A nanobody against PduU, substitution by substitution

The starting design is a nanobody of 122 residues, modelled against a largely hydrophobic face of PduU, a bacterial propanediol utilization microcompartment protein. Every structure and binding outcome here comes from computation, and none from measurement.

Target sequence: MTTQHTTERMIQEYVPGKQVTLAHVIANPGKDLFKKLGLPDTISAIGILTITPSEASIIACDIATKSGAVKIGFLDRFTGAVVLTGDVSAIEYALSQVTRTLGEMMRFTACPITRT

Starting binder: EVQLLESGGGEVQPGGSLRLSCAASGSTLRIIAMSWYRQAPGKQREWVSTILLDIVILYAESVKGRFTISRDNAKNTLYLQMSSLRAEDTAVYYCARQPMGEDLDRGGRTYWGQGTLVTVKP

Computed backbone of the complex, before any changes:
């Protein structure tokens, strides 16, 4: 009994308080955003995650950085927010690995990855 | 050398509303991760709300639905609209700018304002 279950078993798969509430890719952000973040102009994407409980953001960062060449741009254990930087493909892959691992291995309710 | 100045605190009845402001200034204005915290007498400072990249807005569970964080980029000002105030909301409220990007890599520190007192009286 797991992730894509029928409606009868959905409650068992949705553990209250364990969710990825946002997974978002900003591809090719504007140059002003690079300056505000203090990032080199070689960065082509920004990944954003918000996670409940907020302490799980540390786990998400570990998964993400082990998945490929992404760097932590922001991590806050109080808010559960994570910002990752890297190439578009690296960010997309890292977010997919975080949502998959938390959802399948740790029973988080995941959300779709969105893009802009 | 980010400088943060809070205002708008005061005394209010339960169920009342207040709007806090935090004016940001300084020679380097990388203010893309801004938060409100509060500290009641004798308690540890607790997180209230964060606005990140003008995209992500987060609230502590205790204030969800009652408080609204916002930012006016033209005025370089962060706001906290507080409604349905309760006695437990009594605290000094602090504006904070949190490190991101290069600042985070260098072990940068959170910049804090001086705080503004909110008192909710019966």
């Amino acid at each position: 009994m797991t992730t894509q279950h029928t409606t009868e078993r959905m409650i068992q798969e949705y553990v209250p308080g364990k969710q990825v509430t946002l997974a978002h890719v900003i591809a090719n952000p504007g140059k002003d955003l690079f300056k505000k973040l203090g990032l080199p102009d070689t960065i082509s994407a920004i990944g954003i995650l918000t996670i409940t409980p907020s302490e799980a953001s540390i786990i998400a960062c570990d998964i993400a950085t082990k998945s490929g060449a992404v760097k932590i741009g922001f991590l806050d254990r109080f808010t559960g927010a994570v910002v990752l930087t890297g190439d578009v493909s690296a960010i997309e892959y890292a977010l997919s690995q975080v949502t998959r691992t938390l959802g399948e291995m740790m029973r988080f309710t995941a959300c779709p990855i969105t893009r802009t | 050398e980010v400088q943060l100045l809070e205002s708008g605190g005061g005394e209010v009845q339960p169920g009342g509303s207040l709007r806090l402001s935090c004016a940001a200034s300084g020679s380097t204005l990388r203010i893309i991760a801004m938060s409100w915290y509060r500290q009641a007498p004798g308690k540890q400072r607790e997180w209230v709300s964060t606005i990140l990249l003008d995209i992500v807005i987060l609230y502590a569970e205790s204030v969800k639905g009652r408080f609204t964080i916002s930012r006016d980029n033209a005025k370089n000002t962060l706001y906290l609209q507080m409604s349905s105030l309760r006695a437990e909301d009594t605290a000094v409220y602090y504006c904070a700018r949190q490190p991101m990007g290069e600042d985070l890599d260098r072990g940068g520190r959170t910049y804090w304002g001086q705080g503004t007192l909110v008192t909710v009286k019966p």

Numbering runs sequentially along each chain and follows no antibody scheme. At the centre of the site is target F74, a strand residue surrounded by binder A33, L52, M100 and L104. In CDR1, R30 and I32 lean on the target helix carrying K36 and L37. In CDR2, L52, L53 and L58 cover target V83, I48 and T50, while framework W47 meets the target loop at F78 and T79. In CDR3, Q98 hydrogen bonds to target D76, and G101 pairs its backbone with that of target G73. Each design below is made from the incumbent, the best design so far, and compared with it.

V56I/E102R against PduU: a probable impairment, as computed. Binder V56 only grazes target L22, I48 and T50, and binder E102 is just within reach of target L37 and G38. The substitutions add a methylene group at one position and reverse the charge at the other. The variant cannot be placed reliably, and such faint original contacts do not explain the decline. The start remains the incumbent.

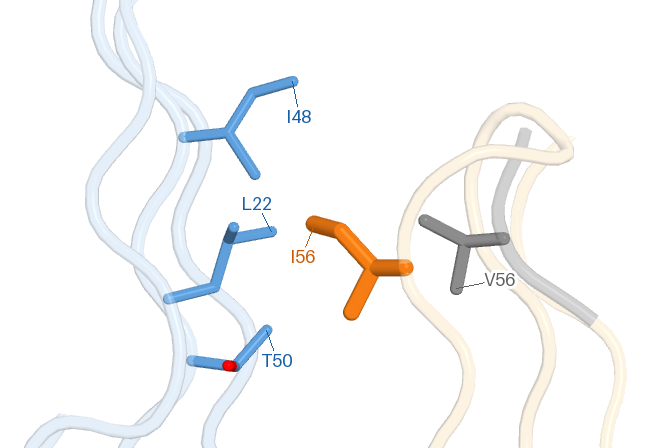
V56I beside target L22, I48 and T50, with the old side chain gray, the new one orange and target residues blue, as in all the close-ups. Throughout, dashed lines are the polar contacts of just the one model drawn; some don't hold up in repeat predictions, and the text doesn't count them.

Should L58T/D105P be adopted, the target is predicted to be held far more weakly. Binder L58 rests on target T50 and T79, while binder D105 merely brushes target I72. Threonine offers less nonpolar surface than leucine, and proline restricts the CDR3 backbone. Either could be responsible, but there is no dependable model of the new complex to consult. Neither substitution is kept.

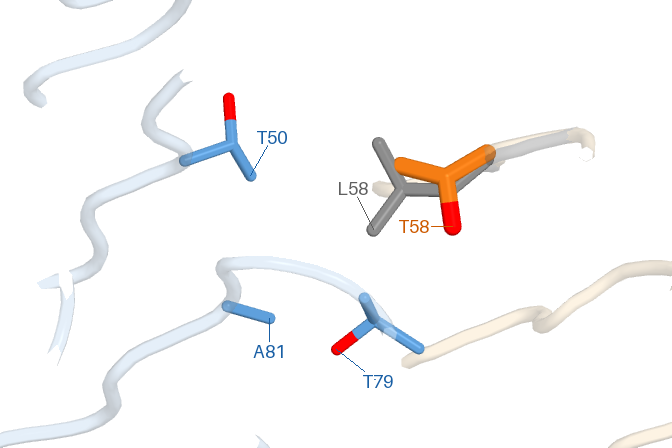
L58T, with the variant laid onto the earlier design's pose, near target T50, T79 and A81.

If R30L/G101N is introduced into the binder, binding is expected to improve. Binder R30 lies against target K36, whereas L30 forms a backbone hydrogen bond with it and settles on target L37 and G38. N101 keeps the backbone bond to target G73, so glycine is not required there. Elsewhere, binder I32 gains target F74 and V83, and binder V56 gains target L22. In exchange, binder M100 and L104 leave target F74, and binder T50 leaves target T79. The benefit may lie in this general reseating, and neither substitution can be credited alone. This design becomes the incumbent.

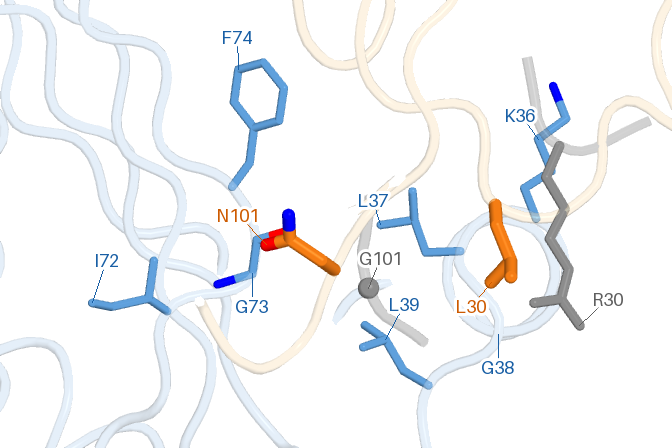
R30L/G101N with target K36 to L39 and I72 to F74.

With L29T/V56W, the modelled hold on the target loosens. Binder L29 touches target K36, but threonine finds no lasting partner. W56 keeps valine's contact with target L22 and extends to H24, I26 and I48. Wider contact therefore need not make a better design: the loss at the helix may outweigh it, or the large ring may fit awkwardly. The incumbent stays.

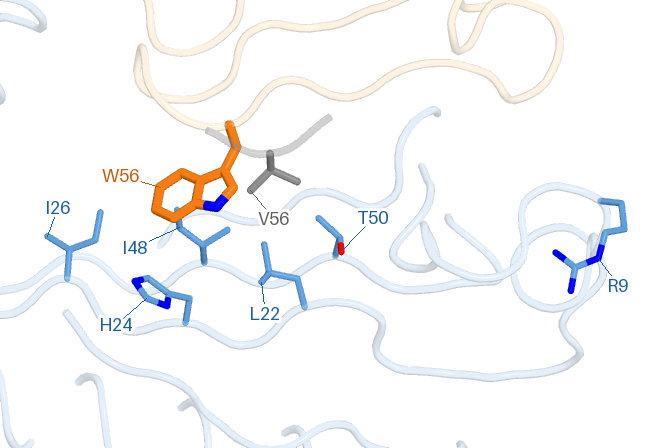
V56W among target L22, H24, I26 and I48.

Introduce L29F/Q98D and what you get is a large decline in predicted binding. In the incumbent, L29 lies on target K36 and Q98 on target F74, while the variant has no trustworthy placement. Aspartate would put a negative charge near target D76, which glutamine bonds to in the starting design. Repulsion is a reasonable inference, although the bulkier F29 may contribute. The pair is dropped.

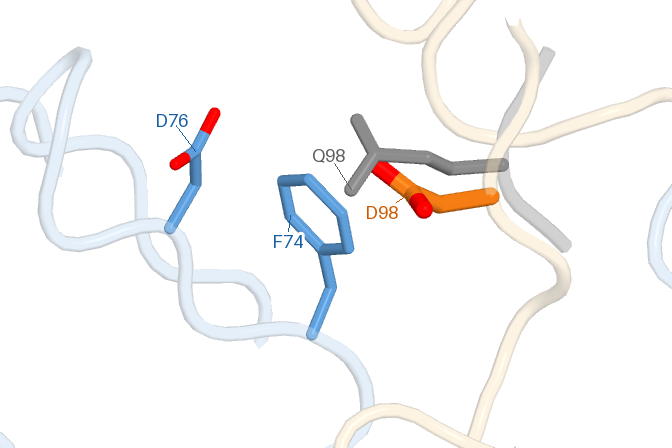
Q98D beside target F74 and D76.

M100T/E102I: a much worse binder, by prediction. Binder M100 stretches across target L37, L39 and G73, whereas binder E102 only skirts the target segments G38 to P40 and K71 to G73. The variant's position is uncertain. A short, polar threonine probably cannot fill the hydrophobic space that methionine occupies, but its effect is not separated from that of losing the glutamate. The incumbent is unchanged.

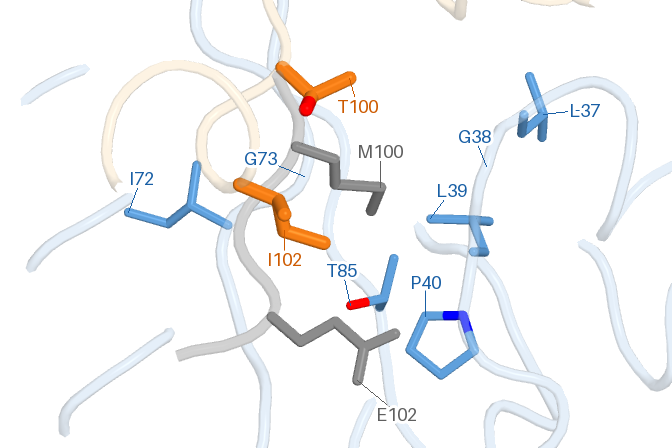
M100T/E102I near target L37, G38, L39, I72 and G73.

L52W/L58I against PduU: a probable impairment, and computed to be a large one. Binder L52 sits centrally on target F74 and V83, with binder L58 on target T50 and T79. The variant docks differently, leaving W52 in glancing contact with target F34, L39 and I46, and I58 on target I48. This suggests that tryptophan is too large for the central seat, though isoleucine's branching may matter too. Neither is carried forward.

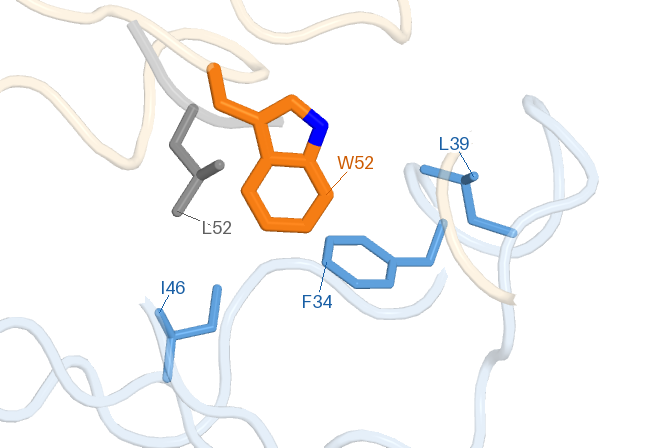
L52W, with the old binder laid onto the new pose, near target F34, L39 and I46.

Should L58Y/M100F be adopted, the target is expected to be held more tightly. Y58 preserves leucine's contacts with target T50 and T79, reaches target A81, and hydrogen bonds to target T50. A ring bearing a hydroxyl suits threonines, which offer both methyl and hydroxyl groups. F100 keeps target L39 and G73 and exchanges L37 for T85. Binder framework residues Y37 and W47 also close onto target F78. Both aromatic substitutions pass into the new incumbent, sharing the credit.

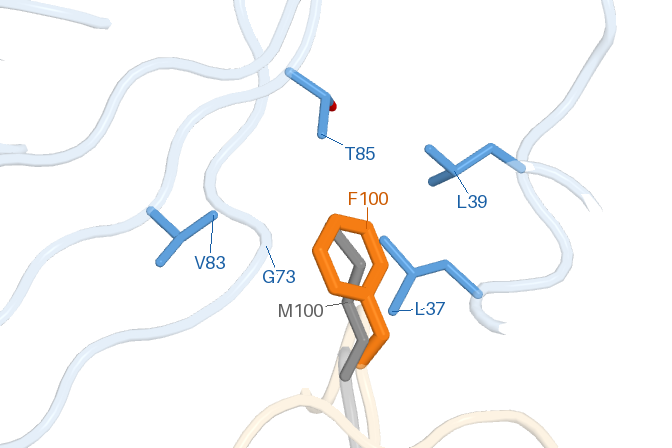
M100F among target L37, L39, G73, V83 and T85.

If L29W/V56M is introduced, binding is predicted to weaken. Binder L29 now only skims target K35 and K36, and tryptophan stays just as loosely engaged while also brushing target L37. M56 trades valine's contact with target L22 for I48. The added bulk seems to buy little, and leaving L22 may be a cost. The incumbent stands.

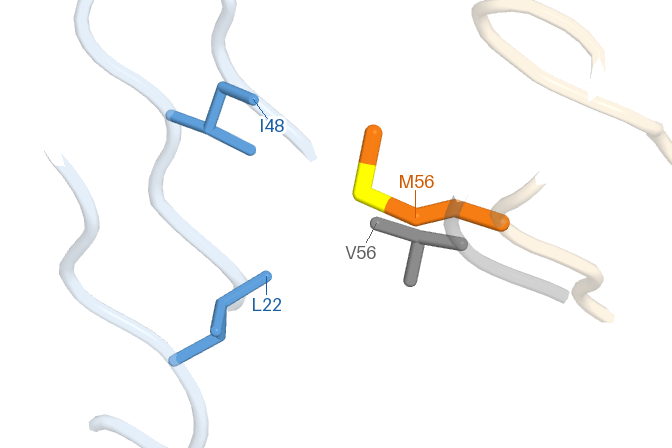
V56M with target L22 and I48.

With L30R/L104W, the computed hold on the target tightens. Arginine returns to binder position 30 and keeps the backbone bond to target K36, so that bond does not depend on leucine. It replaces leucine's packing against target L37 and G38 with a hydrogen bond to the L37 backbone. Binder L104 has no consistent partner, but the larger W104 reaches target L75, plausibly burying more hydrophobic surface. Binder L53 slips off target L37. The two substitutions enter the incumbent together, their separate effects unknown.

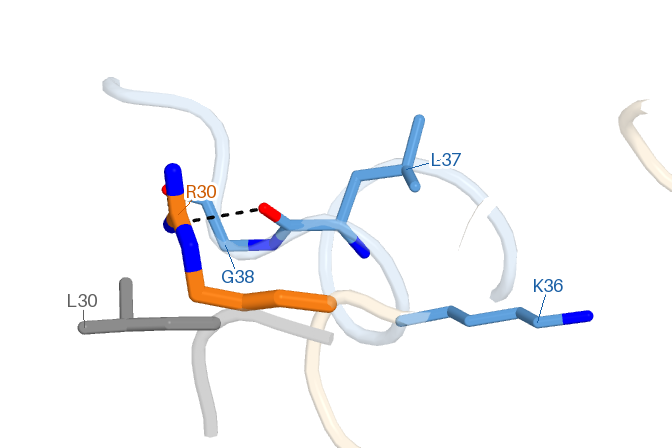
L30R beside target K36, L37 and G38.

Introduce L53M/F100Y and what you get is no real shift in predicted binding. M53 keeps target I48 and V83 and adds L37 and I46. Y100 retains target L39, G73 and T85 and hydrogen bonds to T85, but gives up L37. Binder K64 gains a salt bridge to target E13, while binder L29 loses target K36 and binder R30 loses its bond to target L37. Gains and losses appear to cancel, and the incumbent is retained.

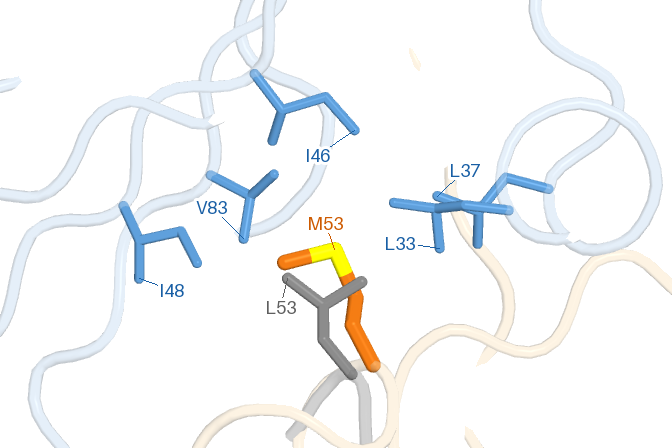
L53M among target L33, L37, I46, I48 and V83.

I57N/D103A: a worse binder, as modelled. Binder D103 forms a salt bridge with target K71 and hydrogen bonds to the backbone of target I72, whereas alanine is left merely grazing I72. Binder I57 lightly touches target M10, I11 and Q12, and asparagine makes no persistent contact. Losing the aspartate's polar anchor is the likelier cause, though the pairing leaves this unproven. Both are set aside.

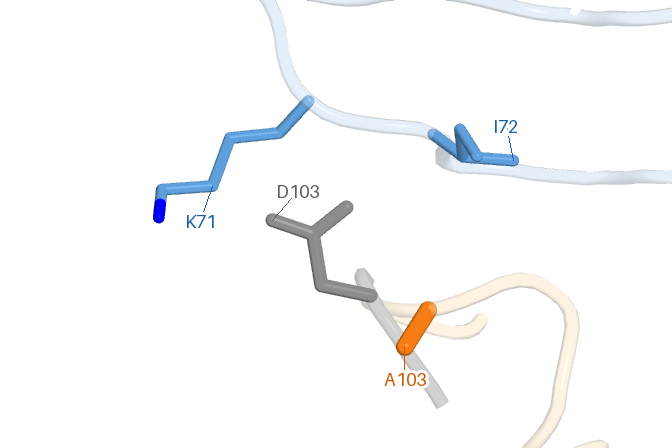
D103A beside target K71 and I72.

I32M/N101S against PduU: a probable impairment in the prediction. Binder I32 bridges target L37 on the helix and F74 and V83 on the strands, and methionine keeps only the strand contacts. S101 preserves the backbone bond to target G73. Target L37 also loses binder F100, although it regains binder L53. Poorer packing around L37 may explain the result, but a contribution from serine cannot be excluded. The incumbent stays.

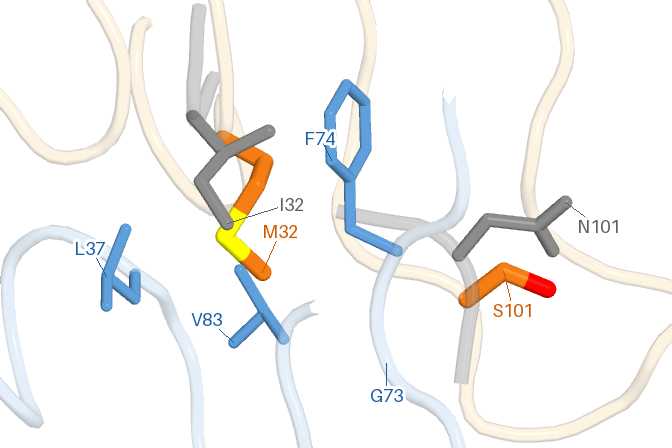
I32M/N101S with target L37, G73, F74 and V83.

Should R30D/Q98R be adopted, the target is predicted to be held more weakly. R98 stays against target F74, as glutamine does, and adds a salt bridge to target D76. D30, however, loses arginine's bonds to the backbone of target K36 and L37, and binder T50 parts from target T79. The new charge pair apparently fails to repay the loss of the grip on the helix. Neither substitution is taken up.

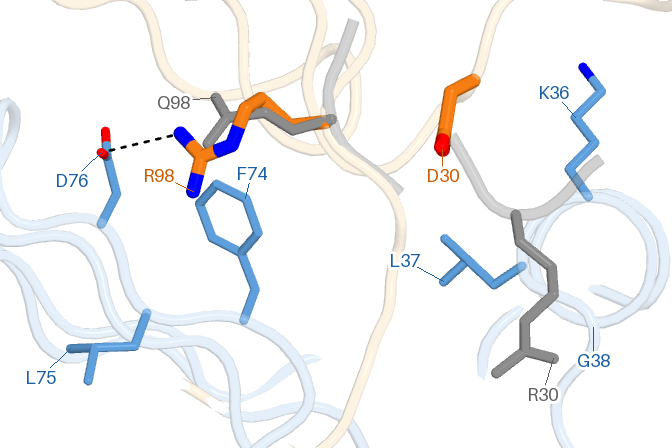
R30D/Q98R near target K36, L37, F74 and D76.

If D54Y/D103Q is introduced, binding is expected to weaken. Each aspartate pairs with a target lysine, binder D54 with K36 and binder D103 with K71. Y54 lies on target L33 and K36 without the charge attraction, and Q103 lets go of both target K71 and the I72 backbone. Binder R30 also loses its bond to target L37. New contacts from binder L53, I55 and K64 to target L37, M10 and E13, respectively, seem insufficient to compensate. The incumbent keeps both aspartates.

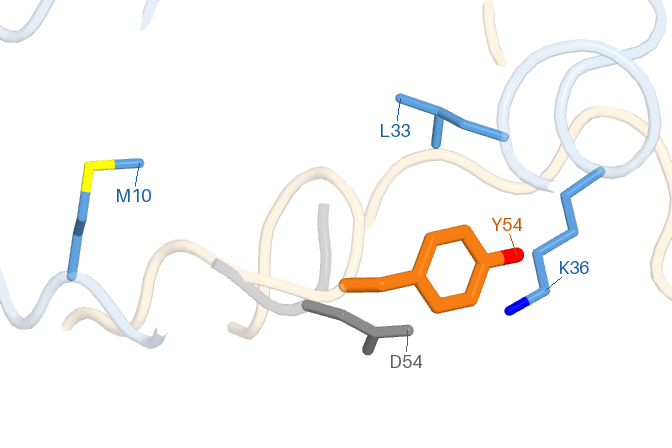
D54Y near target M10, L33 and K36.

With Y58K/E102P, the modelled hold on the target loosens greatly. K58 still lies along target T50 and T79 but lacks tyrosine's hydrogen bond. Binder E102 rests against target K71, whereas proline hardly reaches target I72. Binder R30 loses its bond to target L37, and binder V56 leaves target L22. Proline may distort a stretch of CDR3 that bonds to the target backbone, and lysine may bring charge to a poorly solvated spot. The pair is rejected.

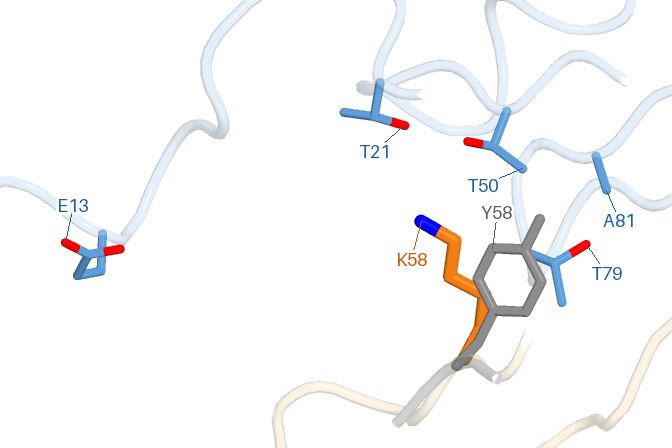
Y58K among target E13, T21, T50, T79 and A81.

Introduce L52N/I57V and what you get is a steep decline in computed binding. Binder L52 covers target F74 and V83, while binder I57 is marginal, near target M10 to Q12. No reliable arrangement emerges for the variant. A polar amide in the hydrophobic centre is a more plausible cause than the trimming of a peripheral side chain, though the two are not tested apart. The incumbent remains.

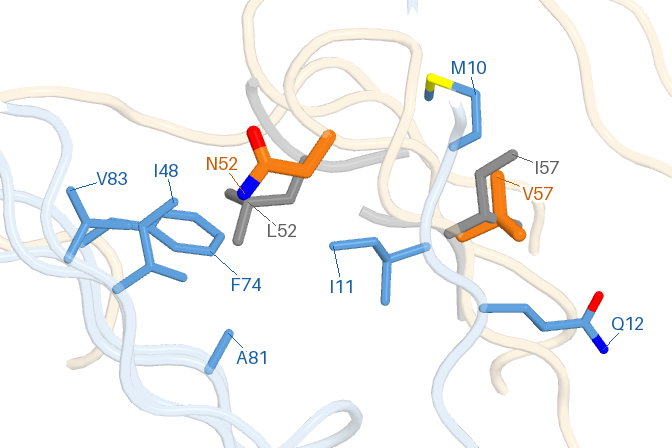
L52N/I57V, with the variant laid onto the earlier design's pose, near target M10, I11, Q12, F74 and V83.

The best design overall is the incumbent established by L30R/L104W. Because position 30 returns to arginine, it differs from the start by L58Y/M100F/G101N/L104W. It ranks far above the start in predicted binding, and its interface is modelled with confidence.

Final binder: EVQLLESGGGEVQPGGSLRLSCAASGSTLRIIAMSWYRQAPGKQREWVSTILLDIVIYYAESVKGRFTISRDNAKNTLYLQMSSLRAEDTAVYYCARQPFNEDWDRGGRTYWGQGTLVTVKP

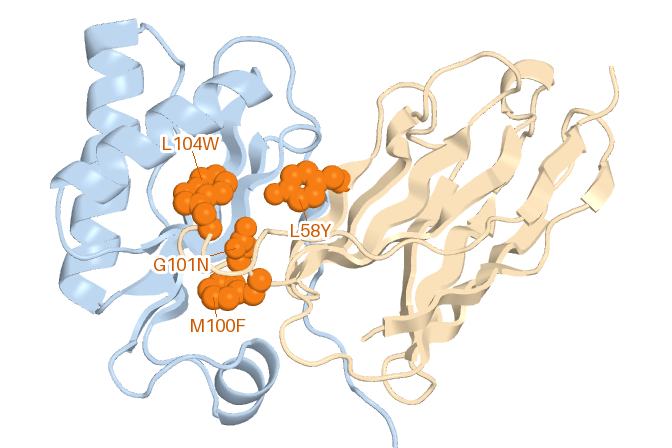
The whole final complex, with the target pale blue, the binder pale orange and the side chains that differ from the start as orange spheres.

Since substitutions come in pairs throughout, preferences at single positions are inferences. The predictions favor a hydrophobic centre of moderately sized side chains, with binder I32, A33, L52 and L53 covering target L37, I48, F74 and V83. Around it they favor aromatic rings on the binder: tyrosine at 58 for target T50 and T79, phenylalanine or perhaps tyrosine at 100 for target L39, G73 and T85, tryptophan at 104 for target L75, and framework Y37 and W47 for target F78. At the edges they favor polar anchors, with binder D54 and D103 facing target K36 and K71, binder R30 bonding to the backbone of the target helix, and binder N101 and D103 pairing with the backbone of target G73 and I72.

The predictions disfavor designs with a polar or very large residue at binder position 52, a beta-branched or positively charged one at 58, a small polar one at 100, or anything tried that is larger than valine at 56. They also argue against aspartate at 30 or 98, proline at 102 or 105, and the removal of the aspartates that meet the target's lysines. Added bulk fares best when it extends the interface and leaves the central packing and polar anchors in place.